A tyrosine in a surface loop, with a tryptophan and two arginines nearby, marks the binding site on the target, a DUF2255 family protein from Aeromicrobium. The binder is a helical minibinder of 70 residues. All structures and outcomes here are computed rather than measured, so every statement about binding is a prediction drawn from a modeled interface.

Target sequence: MSSENTTLVDEAGRSDEVTISGVGQPPDQVPIWIVKSGNDLYVRSYRGPTGRWYRRVREAGQAMLGIGGRQLEVRVEPVGDHDQAAINAAYVHKYGHYGPAYIGPMTSEDVVSTTLRLVPQ

Starting binder sequence: SEAVLREFFEYRELLSHRVAEEYHSLSEEEREELFRRKRARMVRKFRAKGVPDQLIEEEWELVELEVENN

A model of the two together, with the target as the first chain:
């Protein structure tokens, strides 16, 4: 992973939100919450499995992240159950200040099932 | 807060109905402008009340879907 990609991953982990769009498509400018856990980035669909952006990127297997005006192409991988505890903790740590009405849904079973690992390319 | 979220979901539901009333009689260009204005107003209103942008955008997607399907 390039040093530029490492810098962008760290910036995404500290940013309140980033944007996600399809590679090679006009930017959707869909704002999303994002967390860093270990050296990897993760996103979830607030609407669960029916979220439009989620279904598009899940099907494509790739996406473009917008991070502070920069772009990062990523591969998209669904996450299995056993990694979810650390990712949940990362969401609570980063976004818990919004309060339980906002962070609660983001750690609910339907939303957790949409967790995607984003791998820089 | 729960009260802001309740207001937000009620606003979105009513907005879907109001937009649907005029949407289908408009040209494609007029529909795009209608969506742009209504989305911008919803975003500004609820961002100011502390609703995260991801929630606002994912609910806006529902407005588009419901209006286009009705």
């Amino acid at each position: 992973m390039s040093s530029e990609n490492t810098t962008l991953v760290d910036e995404a982990g500290r940013s309140d939100e980033v944007t996600i769009s399809g590679v090679g498509q006009p930017p959707d400018q869909v704002p999303i919450w994002i967390v860093k856990s270990g050296n990897d980035l993760y996103v979830r669909s607030y609407r669960g499995p029916t979220g439009r952006w989620y279904r598009r990127v899940r099907e494509a297997g790739q996406a473009m992240l917008g991070i502070g005006g920069r772009q990062l192409e990523v591969r998209v991988e669904p996450v299995g159950d056993h990694d979810q505890a650390a990712i949940n903790a990362a969401y609570v740590h980063k976004y818990g200040h919004y309060g339980p009405a906002y962070i609660g849904p983001m750690t609910s079973e339907d939303v957790v099932s949409t967790t995607l690992r984003l791998v820089p390319q | 807060s729960e009260a802001v979220l309740r207001e937000f979901f009620e606003y979105r539901e009513l907005l879907s109905h109001r937009v649907a009333e005029e949407y289908h009689s408009l040209s494609e260009e007029e529909r795009e402008e209608l969506f742009r204005r209504k989305r911008a107003r919803m975003v500004r209103k609820f961002r100011a009340k502390g609703v995260p942008d991801q929630l606002i955008e994912e609910e806006w997607e529902l407005v588009e879907l419901e209006v286009e399907n009705n």

The starting binder meets the target mainly through helix 3 and the loop before it. Binder L5, V51, P52 and L55 lie against an aromatic patch that includes target W33, Y46, Y98 and Y102. Binder Q54 and E58 hydrogen-bond to the target's loops, while E61 and E64 reach target R52. Each change below is made in the binder, on the best design so far.

Our model suggests that P52W together with E57W hinders recognition of the target. Loop residue P52 originally nestles among target W33, Y98 and Y102, and E57 in helix 3 rests on target P31. The variant cannot be placed reliably on the target. Two indole rings may be too bulky here, although neither can be blamed individually.

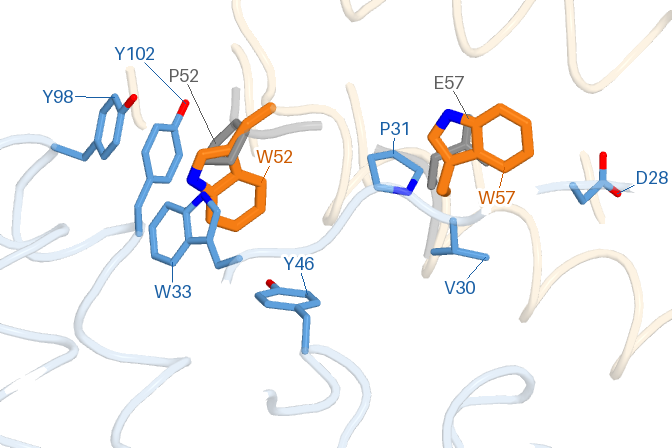
P52W and E57W near target P31, W33, Y98 and Y102, with old side chains in gray, new ones in orange and target residues in blue. Throughout, dashed lines are the polar contacts of just the one model drawn; the text goes by what most predictions agree on, which may be fewer bonds.

From what the model says, E59R likely diminishes binding sharply. E59, in helix 3, only grazes target Y46, and the arginine variant has no dependable bound structure. So small a contact does not explain the loss, but reversing a charge near target R47 could introduce repulsion.

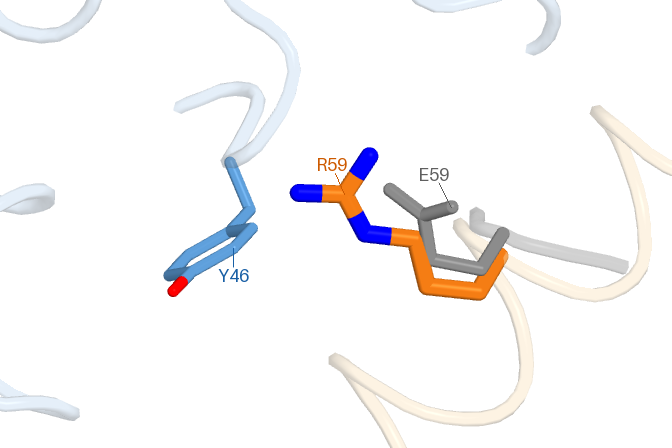
E59R beside target Y46.

It seems from the prediction that the E2R/L62R variant binds much less strongly than the best design so far. E2 in helix 1 lies at the fringe of target A101, and L62 in helix 3 at the fringe of target R47. No clear binding mode emerges. An arginine facing R47 is a plausible liability, though the two changes are not separated.

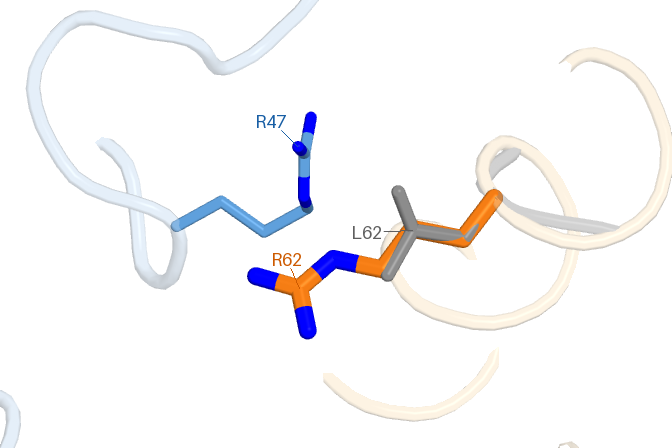
L62R near target R47, with the variant overlaid on the earlier design's pose.

With L5I and Q54N, predicted affinity for the target decreases. L5 in helix 1 covers target A101 and Y102, while Q54 in helix 3 contacts target I32 and Y46 and hydrogen-bonds to the backbone of W33 and R44. The variant's placement is uncertain. Asparagine may be too short for those bonds, or the branched isoleucine may fit its helix poorly.

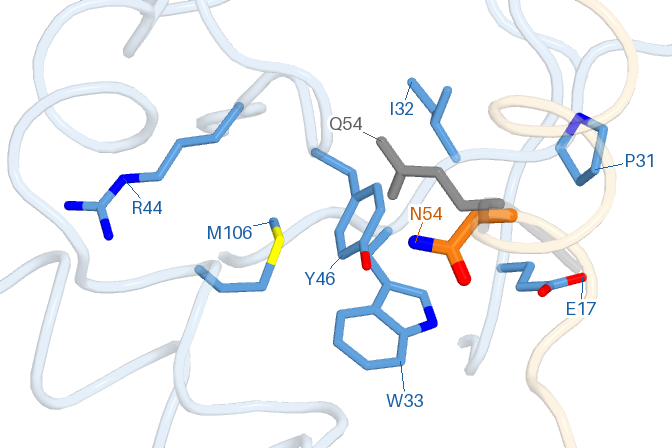
Q54N among target I32, W33, R44 and Y46.

Probably, V51R with D53R leaves the modeled binder holding the target far less tightly. Loop residue V51 leans on target Y102, and D53, at the start of helix 3, touches target P31 and the like-charged E17. Arginine might seem a natural partner for E17, yet the model finds no convincing complex. Any such attraction is apparently outweighed, perhaps by lost packing or added positive charge.

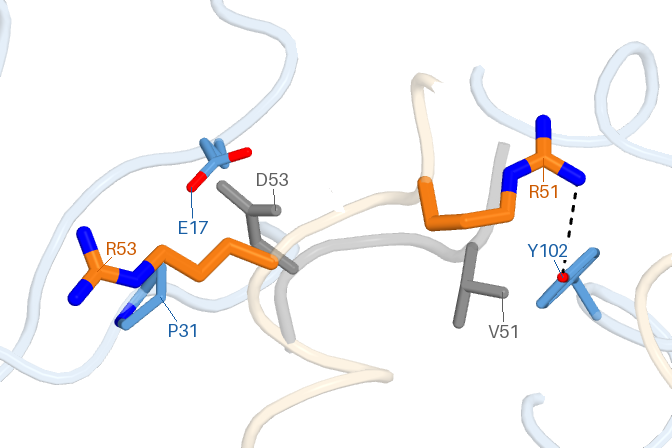
V51R and D53R near target E17, P31 and Y102.

Our model suggests that S1M combined with L62D greatly hinders recognition. The terminal S1 brushes target A101 and Y102, and L62 brushes target R47. Again the complex is poorly defined, and these marginal contacts do not say why. Both charges tried at position 62 fare badly, but each comes with a second change.

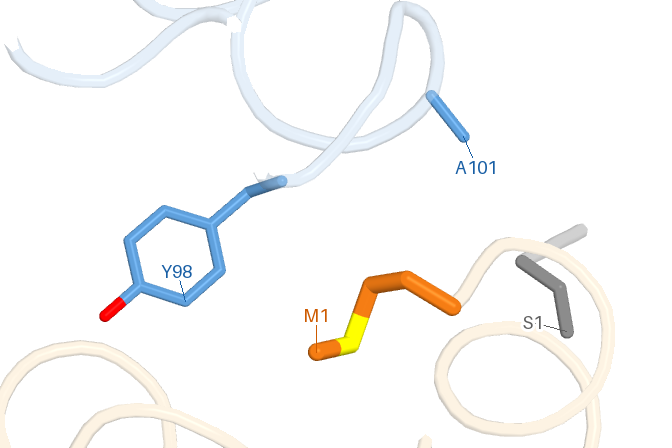
S1M near target Y98 and A101.

From what the model says, Q54W likely has little effect on binding. The glutamine's hydrogen bonds to the target backbone at W33 and R44 disappear. The tryptophan instead spreads over target E17, P31, I32, W33, Y46 and M106, and its backbone bonds to E17. Broader packing seems to offset the lost polar contacts, and Q54 is retained.

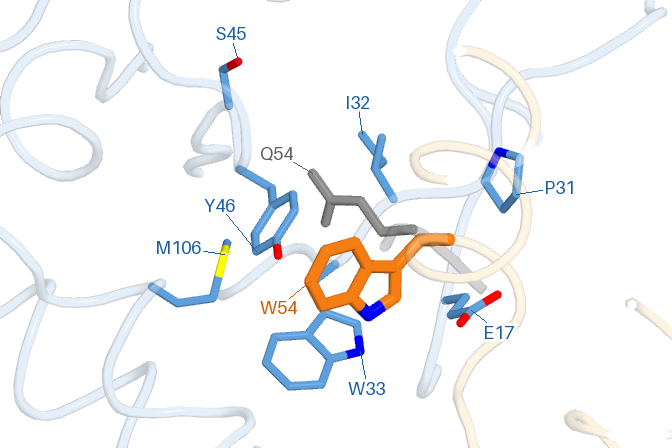
Q54W among target E17, P31, I32, W33, Y46 and M106.

The P52I variant is predicted to bind about as strongly as the best design so far. Isoleucine meets the same target rings as proline, W33, Y98 and Y102, and the backbone of binder G50 gains a hydrogen bond to Y102. The pocket appears to accept another nonpolar residue of moderate size. Proline stays.

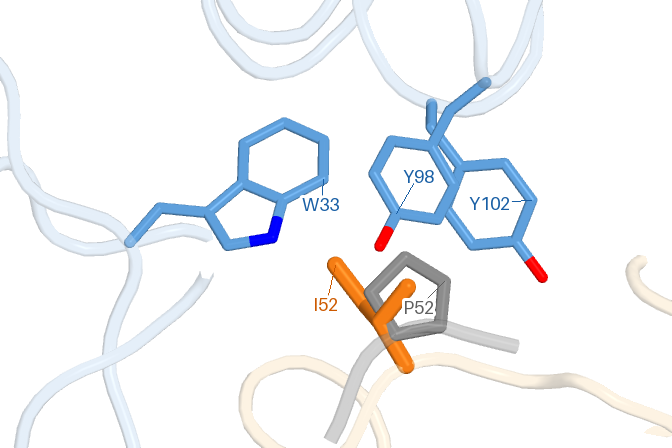
P52I against target W33, Y98 and Y102.

With L65E, affinity for the target is expected to increase greatly. The leucine, late in helix 3, scarcely reaches target R52. The glutamate lies against R52 and forms salt bridges with target R47, R52 and R55. Binder E68 also gains a bridge to R52, and E61 a hydrogen bond to the backbone of target W53. A carboxylate presumably suits this arginine cluster far better than a hydrocarbon does. L65E is carried forward.

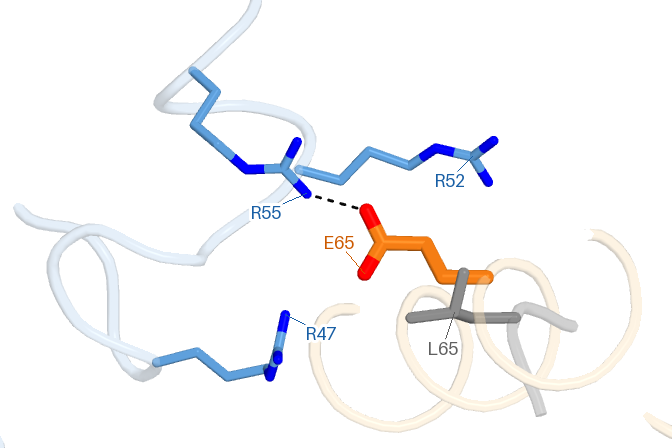
L65E facing target R47, R52 and R55.

Probably, E68A leaves the modeled binder attached less tightly. Near the end of helix 3, alanine gives up the salt bridge to target R52 and makes no lasting contact of its own. Binder E65 also stops packing on R52, and E61 loses its bond to target W53, which suggests that these glutamates support one another.

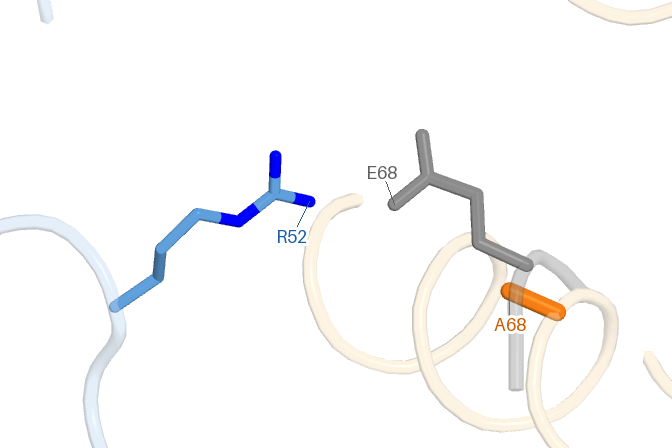
E68A near target R52.

Our model suggests that L55F enhances recognition of the target. The leucine in helix 3 contacts target Y46 and Y102, and phenylalanine keeps both while extending to W33 and M106. Binder E59 also settles against Y46. The larger, flat ring probably fills this aromatic hollow more completely. L55F joins L65E in the best design so far.

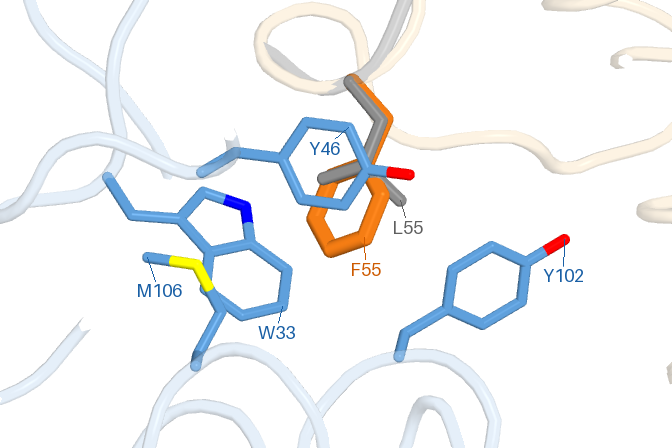
L55F among target W33, Y46, Y102 and M106.

From what the model says, P52V with E64M likely diminishes binding. Valine keeps proline's three aromatic partners, whereas methionine in helix 3 replaces a salt bridge to target R52 with packing alone. Binder E65 loses its own bridge to R52, and F55 slips off target W33. The missing charge pairs are a reasonable explanation, but the valine may contribute too.

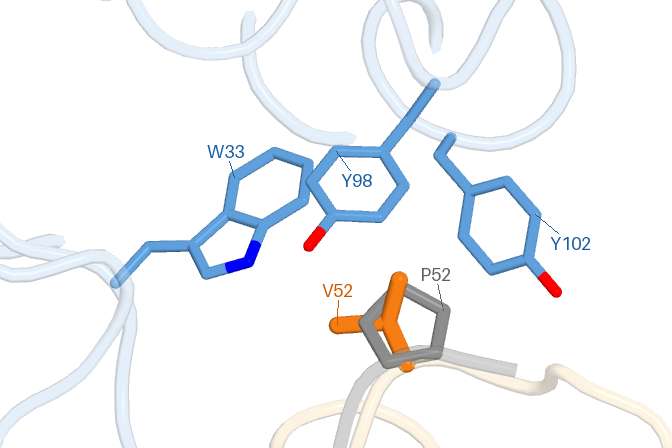
P52V against target W33, Y98 and Y102.

The E58L/E68Y variant is predicted to bind much less strongly than the best design so far. E58, in the middle of helix 3, hydrogen-bonds to target S45 and W53 and to the backbone of Y46 and R47. Leucine can make none of these bonds and merely rests on Y46 and R47. Tyrosine at 68 forfeits the bridge to target R52. Since E68A cost less, E58L probably adds to the damage, although it is not tested alone.

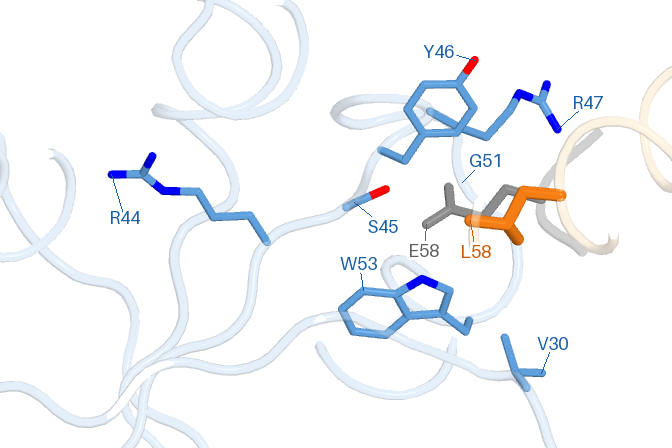
E58L beside target S45, Y46, R47 and W53.

With E61Q, predicted affinity stays about the same. In helix 3, glutamine preserves the glutamate's contact with target R52 and its hydrogen bond to the backbone of W53, though it no longer packs on W53. Binder E59 picks up a salt bridge with target R47. Hydrogen bonding may matter more than charge at position 61. E61 remains in place.

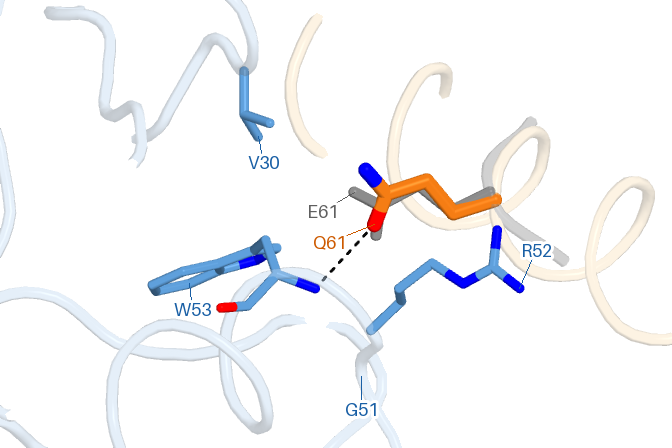
E61Q near target R52 and W53.

Probably, F9H together with E57A leaves the modeled binder holding the target more tightly. In helix 1, F9 hardly meets target Y46, whereas histidine both packs against it and hydrogen-bonds to it. Alanine at 57 keeps the contact with target P31 and gives up V30. The new bond is an appealing explanation, but a small, helix-favoring residue beside the target's nonpolar strand could also help. Both changes are carried forward.

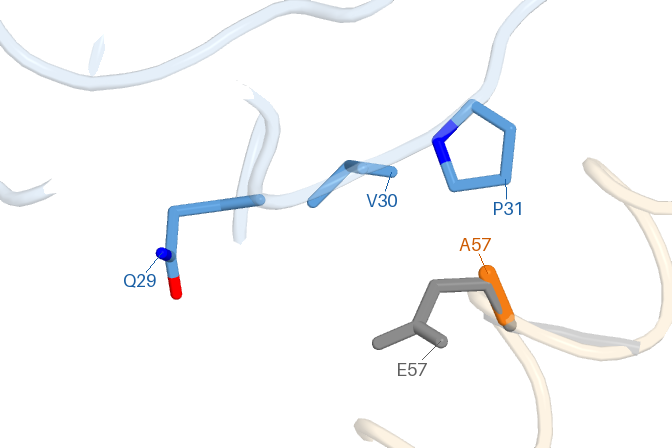
E57A beside target V30 and P31.

Our model suggests that P52T hinders recognition. Threonine still touches target W33 and Y98 but loses Y102, and binder F55 loses W33. Binder G50 bonds to Y102, as it does with isoleucine and valine, so that bond is no sign of improvement. A small polar side chain seems to serve this aromatic pocket less well than proline or isoleucine.

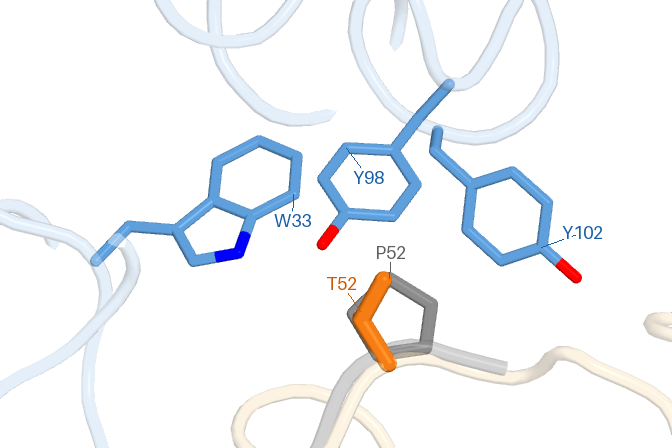
P52T near target W33, Y98 and Y102.

From what the model says, D53L likely diminishes binding severely. Leucine removes the like-charge pairing with target E17 and packs on E17 and P31, which looks favorable locally. However, binder H9 and E59 lose their packing on target Y46, and binder R12 comes close to the like-charged target R47. New contacts with target T19 and D28 suggest that the binder has shifted. Aspartate may stabilize the start of helix 3, a role neither leucine nor arginine would fill well.

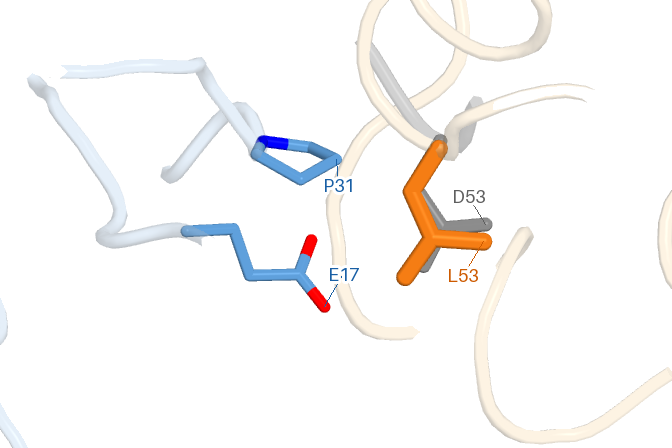
D53L beside target E17 and P31.

The Q54E/F55L variant is predicted to bind far less strongly than the best design so far. Glutamate at 54 keeps the hydrogen bond to the backbone of target W33 but loses the one to R44, along with its contact with Y46. Leucine at 55 gives up target W33 and M106, and binder H9 and E59 also leave Y46. Undoing L55F probably explains part of the loss. Burying a charge at 54, where neutral glutamine and tryptophan are tolerated, may explain more.

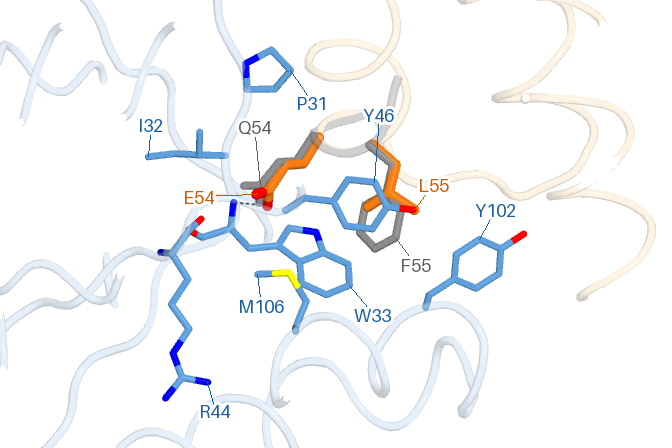
Q54E and F55L among target W33, R44, Y46, Y102 and M106.

The best design overall carries F9H, L55F, E57A and L65E. Its interface is modeled with confidence, and it is predicted to bind far better than the starting design.

Final binder sequence: SEAVLREFHEYRELLSHRVAEEYHSLSEEEREELFRRKRARMVRKFRAKGVPDQFIAEEWELVEEEVENN

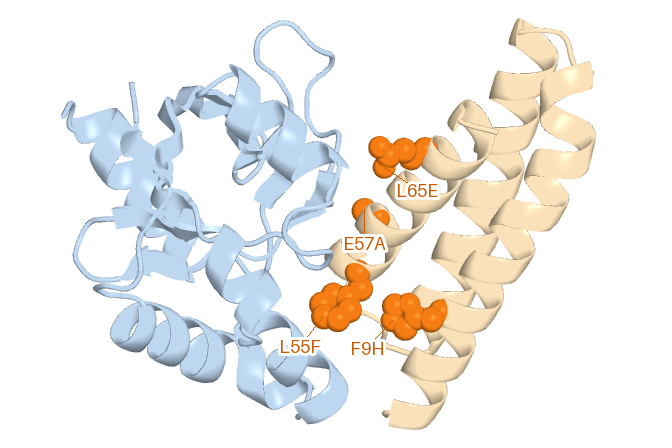
The final complex, with the target in pale blue, the binder in pale orange and side chains that differ from the start as orange spheres.

The predictions favor a binder that serves both the aromatic and the basic parts of this site. Against target W33, Y46, Y98, Y102 and M106, they favor phenylalanine at binder position 55 and proline or isoleucine at 52. Histidine at 9 and alanine at 57 are favored as a pair. Position 54 accepts glutamine or tryptophan, position 53 is best left as aspartate, and glutamate at 58 supplies hydrogen bonds to the target loop from S45 to R47.

Facing target R47, R52 and R55, the predictions favor glutamates, most clearly at binder positions 65 and 68 and probably at 59 and 64, while 61 can also be glutamine. They argue against arginine near this basic patch, removal of its acidic partners, threonine at 52, and replacing D53 merely to relieve its apparent repulsion with target E17.